Researcher: The target is a peptidyl-prolyl cis-trans isomerase, with this sequence: MVQALQTLLPARILPQCPAMVSPTVFFNIAVDGEPLGRVSFELFADKFPKTAENFRAPSTGEKGFGYEVSCFHRIIPGFMCQGGDFTRHSGTGGKSIYGEKFDDENFILKHTGPGILSMANAGPNTNGSQFFICAAKTEWLDGKHVVFGKVKEGMNVVEAMERLGSRHGKTSKEITVADCGQI

The starting antibody Fv, numbered sequentially along each chain, is: VH: EVQLVESGGGLVQPGGSLRLSCVASGFTGSPYEDNWVRQAPGKGLEWLSYIFFSGSLIYYADSVKGRFTISRDNAKNSMYLQMNSLRAEDTAVYYCVRIELDFEGGEIRTTHGSWGQGTLVTVSS VL: DIVMTQSPLSLPVTPGEPASISCRSSQSYLDDGENSADWYLQKPGQSPQLLIYLDSERASGVPDRFSGSGSGTDFTLKISRVEAEDVGVYYCMQDGEESTFGQGTRLEIK

Predicted starting complex, target first:
Amino acid sequence: MVQALQTLLPARILPQCPAMVSPTVFFNIAVDGEPLGRVSFELFADKFPKTAENFRAPSTGEKGFGYEVSCFHRIIPGFMCQGGDFTRHSGTGGKSIYGEKFDDENFILKHTGPGILSMANAGPNTNGSQFFICAAKTEWLDGKHVVFGKVKEGMNVVEAMERLGSRHGKTSKEITVADCGQI
Amino acid sequence: EVQLVESGGGLVQPGGSLRLSCVASGFTGSPYEDNWVRQAPGKGLEWLSYIFFSGSLIYYADSVKGRFTISRDNAKNSMYLQMNSLRAEDTAVYYCVRIELDFEGGEIRTTHGSWGQGTLVTVSS
Amino acid sequence: DIVMTQSPLSLPVTPGEPASISCRSSQSYLDDGENSADWYLQKPGQSPQLLIYLDSERASGVPDRFSGSGSGTDFTLKISRVEAEDVGVYYCMQDGEESTFGQGTRLEIK
């Protein structure tokens, strides 16, 4: 009787890599309303539980607001693609799921190259909903912006978005998150 | 602080070629734009070319387009200006210029501008 | 091509008096018709130095007697009281995809 219960417990408590895997979210990107492709992101929830959740929840829309139909308002080729202002759509807005702003969670990870996902801000402890995807190593941002994920698939889509940017960050076409969610 | 040192200037005949080098010392703690600017004797400043730190964006003035090529080698902290089909009007002091930028907030702001000492190019037969 | 036209080209000034330099671009280059200009000073025997960027923002270390403004294709640099160390050639530059310097304005003490 007790031994039968003990043999069932090991199977239930086994750490499963899929059950502990970081969340994956996707953005379906459109250019002037025409589909470009899908970008997926791995979110590092184990080291960044607060920041990862702040990106995941608006990606599903479960709180009644989020990234769906939001734009990438600033793209600089060879540097980064910035978006996530779903309140003002200009770079002056956005909000977190915890209120208007929240603190920098930690700076364990660095801006090491293309595909890094990091929080945009307006100085220390001002994280809202805006984020950027690196197109290059941007080490001067280390210790100033929270790295919390990376592009998992669709870096070719990010490279296509990058080509629609400019020296001053204005895009030649409207680049939007036509649809988004969690995988 | 970044310091820039140009080299490779000299005397060259019309139709000739010359390669200018600019070596940066020190870390640039921000995104930056590298430029070539020239000044003919007794004349004003003329912007020639631009390259972004990643190499992704390159621009040329119409006066040099097709004849001059800007490039960079980040491993050597260097940028270059390859000058072909040189003419007498290309005689000038050539400056390399690094503009450091701040992309925080809604506007792009210049934080620093560094100029080299210049290198003289004389195009004469 | 954008042409930046400065006036005056020569500016003799009595010390302590104000000075004003105009710069005009031949066409609007940036989207939305908003252009900006940078201003440089080249003192005798020196490399140029940045004074003003984005029409009106003073570079680090630039005295507050220097001010800039711009609207459309017209840009202005003002010096509220000229001092002896302000002697040199002033250049405007339009910061578009391609940059263009004006011809320069030589400021001299008379």

Modeller: All structures and changes in binding here are predictions, not measurements.

Researcher: What does heavy P31H+S56K+G106L do?

Modeller: It is predicted to boost binding and becomes the running best. In CDR-H3, G106 only grazes target R74, whereas leucine hydrogen-bonds to it through the backbone and nestles against target F79, M80, A120, F132, L141 and H145. In CDR-H2, K56 trades serine's hydrogen bond to the target P77 backbone for a salt bridge with target E162. In CDR-H1, H31 keeps target W140 but leaves F79. Filling a largely hydrophobic pocket plausibly helps, though the pose shifts and no edit is isolated.

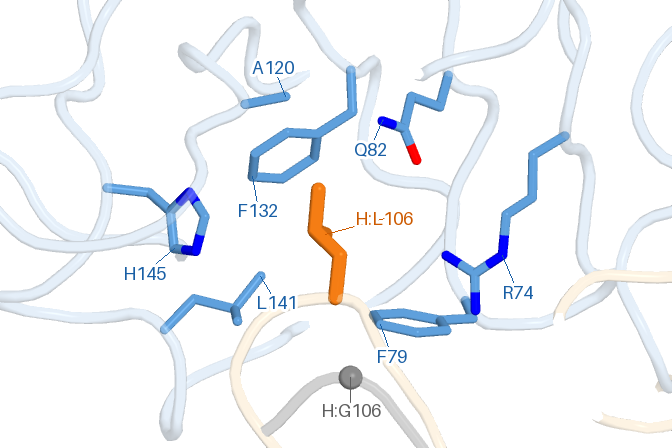
Heavy G106L near target R74, F79 and F132, with the old binder overlaid on the new pose, the old side chain gray, the new one orange and target residues blue. Dashes in these pictures mark polar contacts in a single prediction; a bond that most other predictions lack is treated as absent in the text.

Researcher: And light D95N, in CDR-L3?

Modeller: This variant comes out ahead in the prediction, so it is the new running best. Asparagine gives up aspartate's salt bridge with target R167 but keeps the backbone hydrogen bond to target H168. Nearby light E97 now lies against R167 and hydrogen-bonds to its backbone. Removing a charge may let this acidic loop settle better.

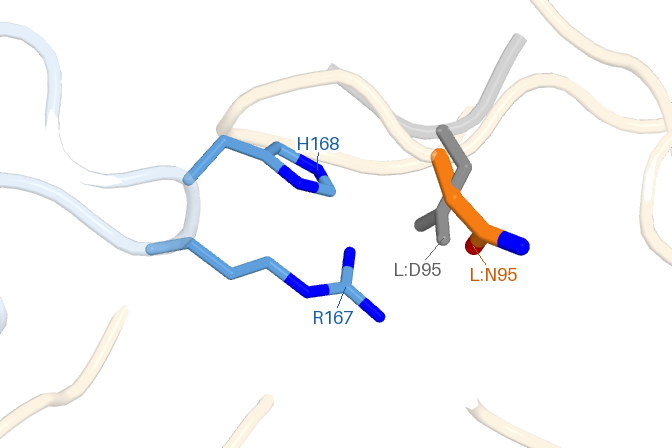
Light D95N beside target R167 and H168.

Researcher: What about heavy F52W, in CDR-H2?

Modeller: Predicted binding is about the same, so F52 stays. Phenylalanine touches target I76 and F79, while the larger tryptophan keeps only I76. Heavy L57 gains target S166, but heavy F53 loses target W140. The extra bulk seems merely to rearrange contacts.

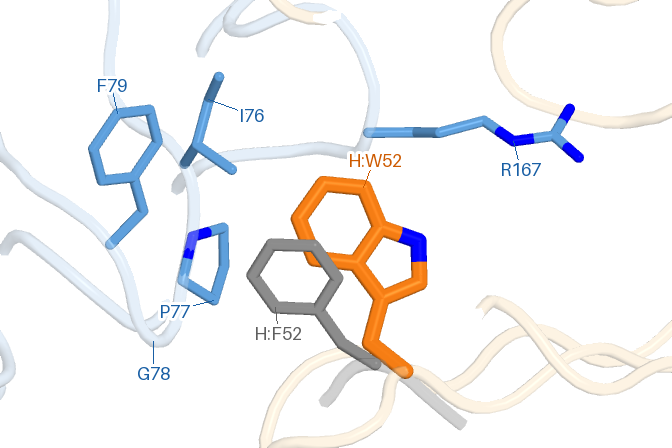
Heavy F52W near target I76 and F79.

Researcher: How does heavy F52I+K56Y+I108D fare?

Modeller: It comes out behind in the prediction and is dropped. I52 leaves target I76 and F79 for G78. Y56 rests against target P77, G78 and E162 but cannot form lysine's salt bridge. In CDR-H3, D108 exchanges contact with target F79 for a salt bridge with R74. The pose shifts, and the new ion pair may not repay the lost hydrophobic contacts.

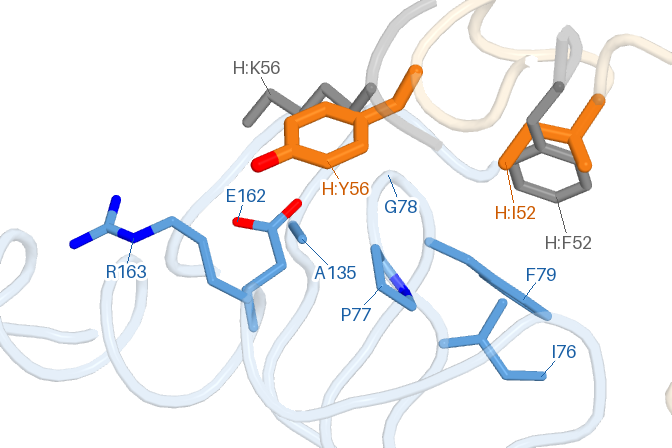
Heavy K56Y and F52I near target I76, G78, F79 and E162.

Researcher: What happens with heavy L106Y+I108L and light D31T?

Modeller: They are predicted to diminish binding sharply, and none is kept. Y106 retains the backbone bond to target R74 but abandons most of the pocket, lying against target Q82, A120, N121 and A122. L108 moves from target F79 to I76. In CDR-L1, T31 touches target K170 without the salt bridge. Tyrosine may fit the pocket poorly, though the blame could be shared.

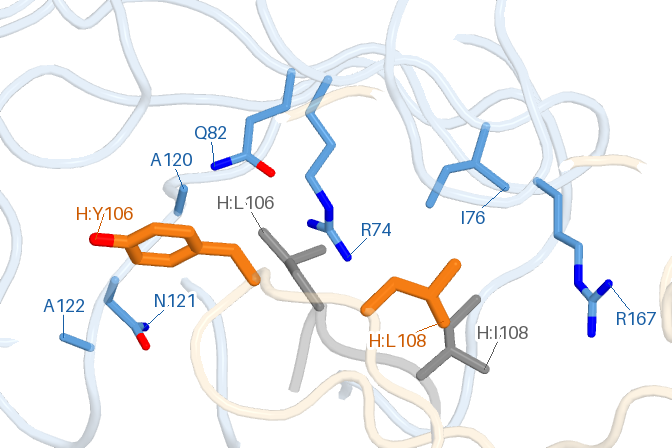
Heavy L106Y and I108L near target R74, I76, Q82 and A120.

Researcher: And heavy I99Y+I108Y with light Y29L?

Modeller: The prediction is essentially level, leaving the running best in place. Heavy 99 and light 29 make no lasting target contact before or after. Y108 swaps target F79 for I76 and hydrogen-bonds to the target R167 backbone, while light L30 and D31 lose target H168 and K170, respectively. Gains and losses may cancel.

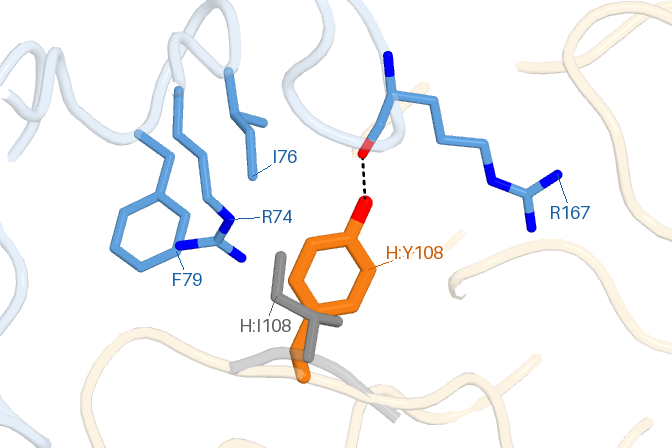
Heavy I108Y near target I76, F79 and R167.

Researcher: What does heavy F53V+F103Y+L106F give?

Modeller: This one falls far behind in the prediction and is discarded. V53 in CDR-H2 and Y103 in CDR-H3 both lose target W140, though Y103 still touches F79. F106 holds no stable contact, forfeiting both the pocket and the bond to target R74, and the pose shifts. A rigid ring may not fit where leucine does, but losing W140 could matter too.

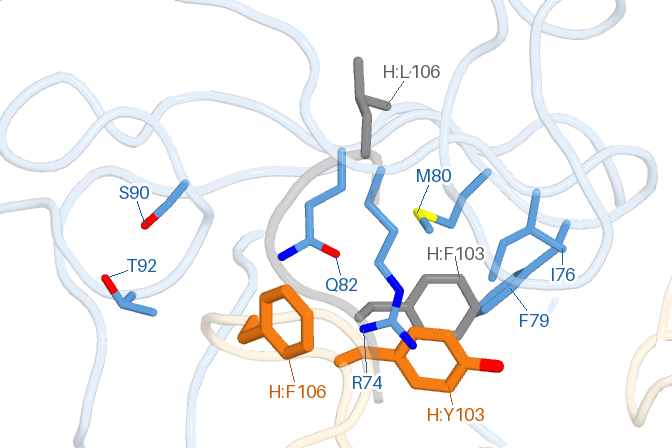
Heavy L106F and F103Y near target R74, F79 and M80, with the old binder overlaid on the new pose.

Researcher: How about heavy K56R?

Modeller: Binding is predicted to hold steady, so lysine stays. Arginine preserves the contact with target G78 and the salt bridge with E162, suggesting that either positive side chain serves. It adds a hydrogen bond to the target A135 backbone, while heavy L106 loses target L141.

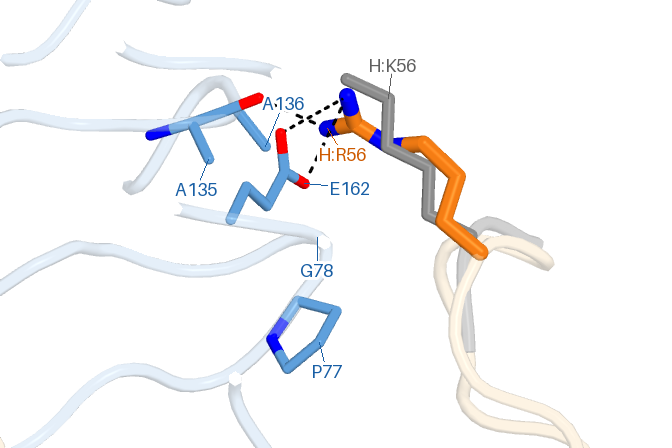
Heavy K56R near target G78, A135 and E162.

Researcher: And light D31W+E97D+E98A?

Modeller: They make no clear difference to predicted binding and are not carried forward. W31 loses target K170 and only brushes S90. The shorter D97 gives up glutamate's hydrogen bonds to target S166 and the R167 backbone. Its CDR-L3 neighbour at 98 has no persistent contact either way. The lost polar contacts seem dispensable here.

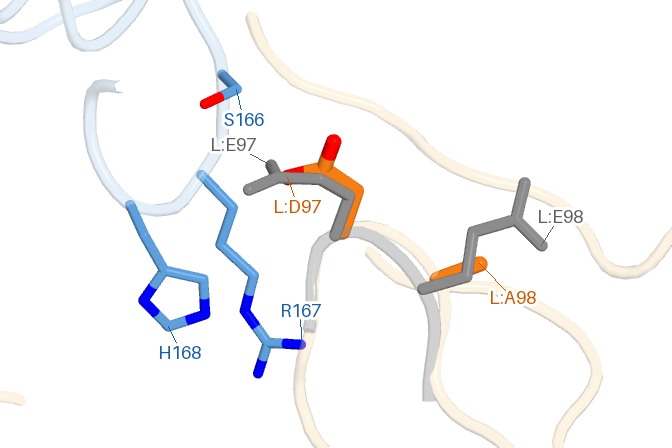
Light E97D and E98A near target S166, R167 and H168.

Researcher: What about light D31S alone?

Modeller: It comes out about even in the prediction, and D31 remains. Serine still touches target K170 but has no charge to pair with it. That salt bridge apparently adds little, as is common where water competes for the charges.

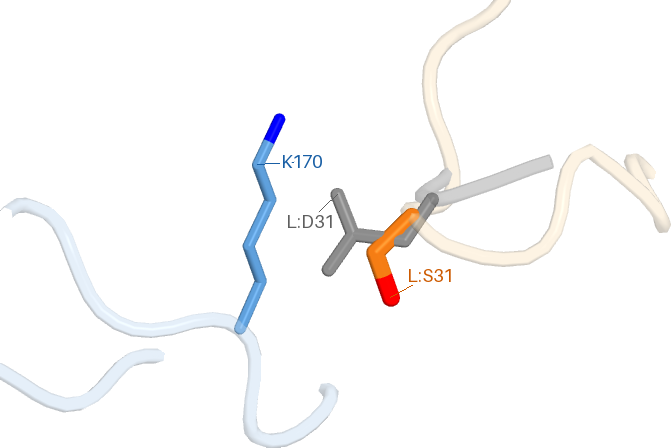
Light D31S beside target K170.

Researcher: How does heavy S54T+E107T with light E97D do?

Modeller: The combination is predicted to boost binding and takes over as the running best. In CDR-H2, T54 lies against target G78 as serine does. In CDR-H3, T107 loses glutamate's salt bridge with target R74 and scarcely reaches it. D97 lets go of target S166 but here keeps the hydrogen bond to the R167 backbone. These contacts do not explain the gain, and no edit can be singled out.

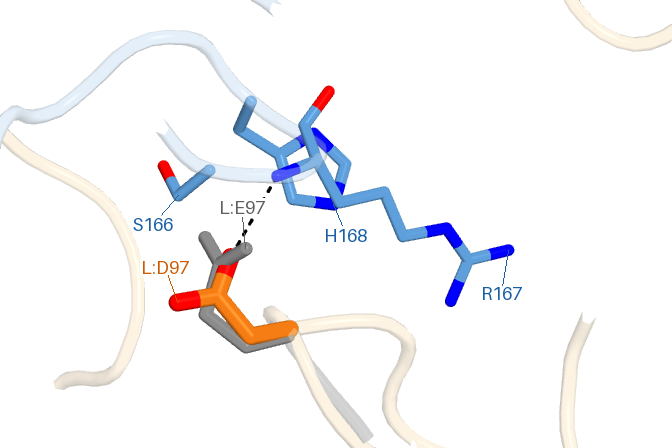
Light E97D near target S166, R167 and H168.

Researcher: And heavy Y50R+L106T with light L30I?

Modeller: That set is predicted to diminish binding, so it is left out. In CDR-H2, R50 touches target R167 as tyrosine does, but brings like charges together. T106 adds hydrogen bonds to target R74 and Q82 and keeps M80 and F132, yet loses F79, A120 and H145. In CDR-L1, I30 preserves leucine's contact with target H168. Repulsion and a less well filled pocket are both plausible causes.

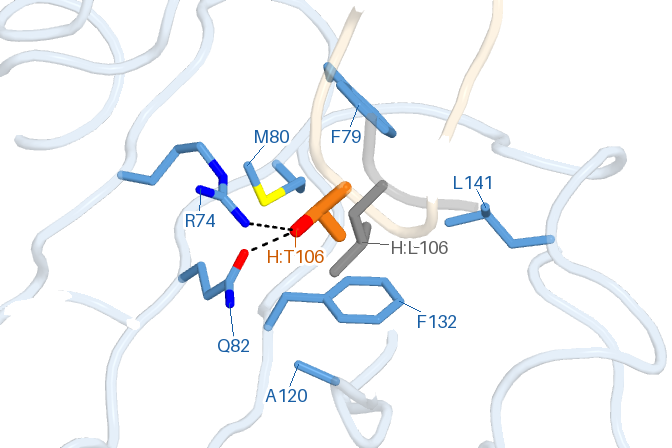
Heavy L106T near target R74, M80, Q82 and F132.

Researcher: What comes of heavy L106V+I108L with light D97H?

Modeller: The prediction puts it far behind, and the running best stands. V106 keeps the backbone bond to target R74 and touches F132, L141 and H145, but loses F79, M80 and A120. L108 also leaves F79. H97 exchanges the bond to the target R167 backbone for contact with S166. Valine may be too short to span the pocket, though the other edits also cost contacts.

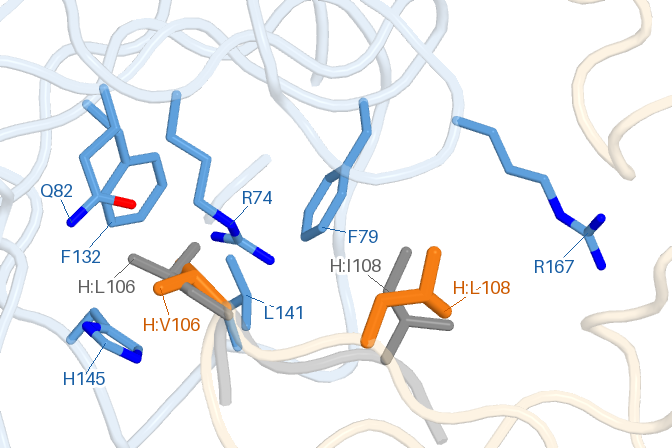
Heavy L106V and I108L near target R74, F79 and F132.

Researcher: What about light D31F?

Modeller: Predicted binding is largely unchanged, so the edit is not adopted. The ring lies against target G169 and K170 in place of the salt bridge. Like serine, it suggests that this position tolerates quite different chemistry.

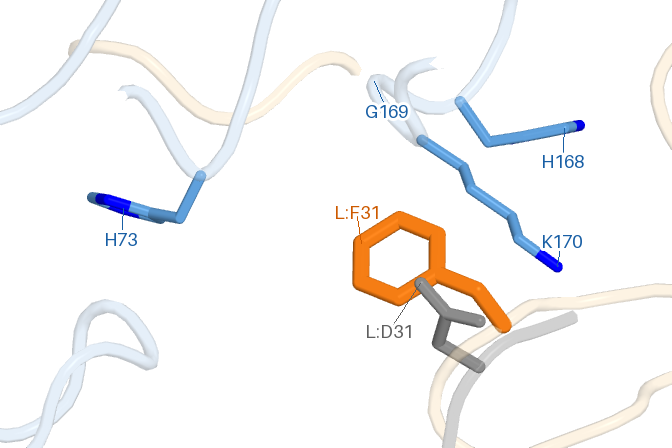
Light D31F near target G169 and K170.

Researcher: And heavy L57R+I108W with light D31S?

Modeller: They are predicted to diminish binding greatly and are set aside. In CDR-H2, R57 keeps target P77 but loses R167, perhaps through repulsion. W108 leaves target F79 for R167 and H168, hydrogen-bonding to the R167 backbone, and heavy F52 loses target I76 and F79. S31 again gives up the salt bridge with target K170. Since that edit alone makes little difference, the heavy edits are the likelier cause.

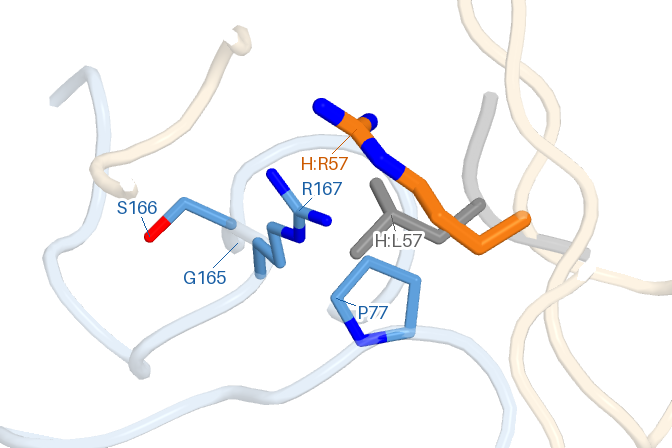
Heavy L57R near target P77 and R167.

Researcher: Which design is best overall?

Modeller: It carries heavy P31H+S54T+S56K+G106L+E107T and light D95N+E97D. It comes out far ahead of the start in the prediction, with a confidently modelled interface.

Its sequence is: VH: EVQLVESGGGLVQPGGSLRLSCVASGFTGSHYEDNWVRQAPGKGLEWLSYIFFTGKLIYYADSVKGRFTISRDNAKNSMYLQMNSLRAEDTAVYYCVRIELDFEGLTIRTTHGSWGQGTLVTVSS VL: DIVMTQSPLSLPVTPGEPASISCRSSQSYLDDGENSADWYLQKPGQSPQLLIYLDSERASGVPDRFSGSGSGTDFTLKISRVEAEDVGVYYCMQNGDESTFGQGTRLEIK

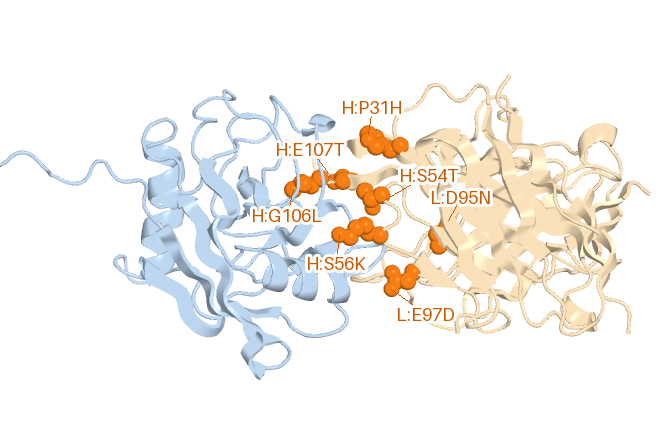
The final complex, with the target pale blue, the binder pale orange and side chains that differ from the start as orange spheres.

Researcher: What does this target want from a binder?

Modeller: The predictions favor leucine at heavy 106, filling the pocket of target F79, M80, A120, F132 and H145 while its backbone bonds to R74. Every variant replacing it with a ring or a smaller side chain falls behind, though always alongside other edits. Around it, they favor aromatics at heavy 52, 53 and 103 covering target I76, F79 and W140, with heavy I108 against F79.

Target R167 is the other focus, held by heavy E33, Y50, L57 and Y59 and by hydrogen bonds from CDR-L3, where neutral asparagine is preferred to aspartate at light 95. Heavy 56 takes lysine or arginine, although the salt bridge with target E162 is absent from the final model, and light 31 is permissive. The predictions argue against placing arginine near target R167, or giving up the hydrophobic contacts around target F79 for extra polar bonds.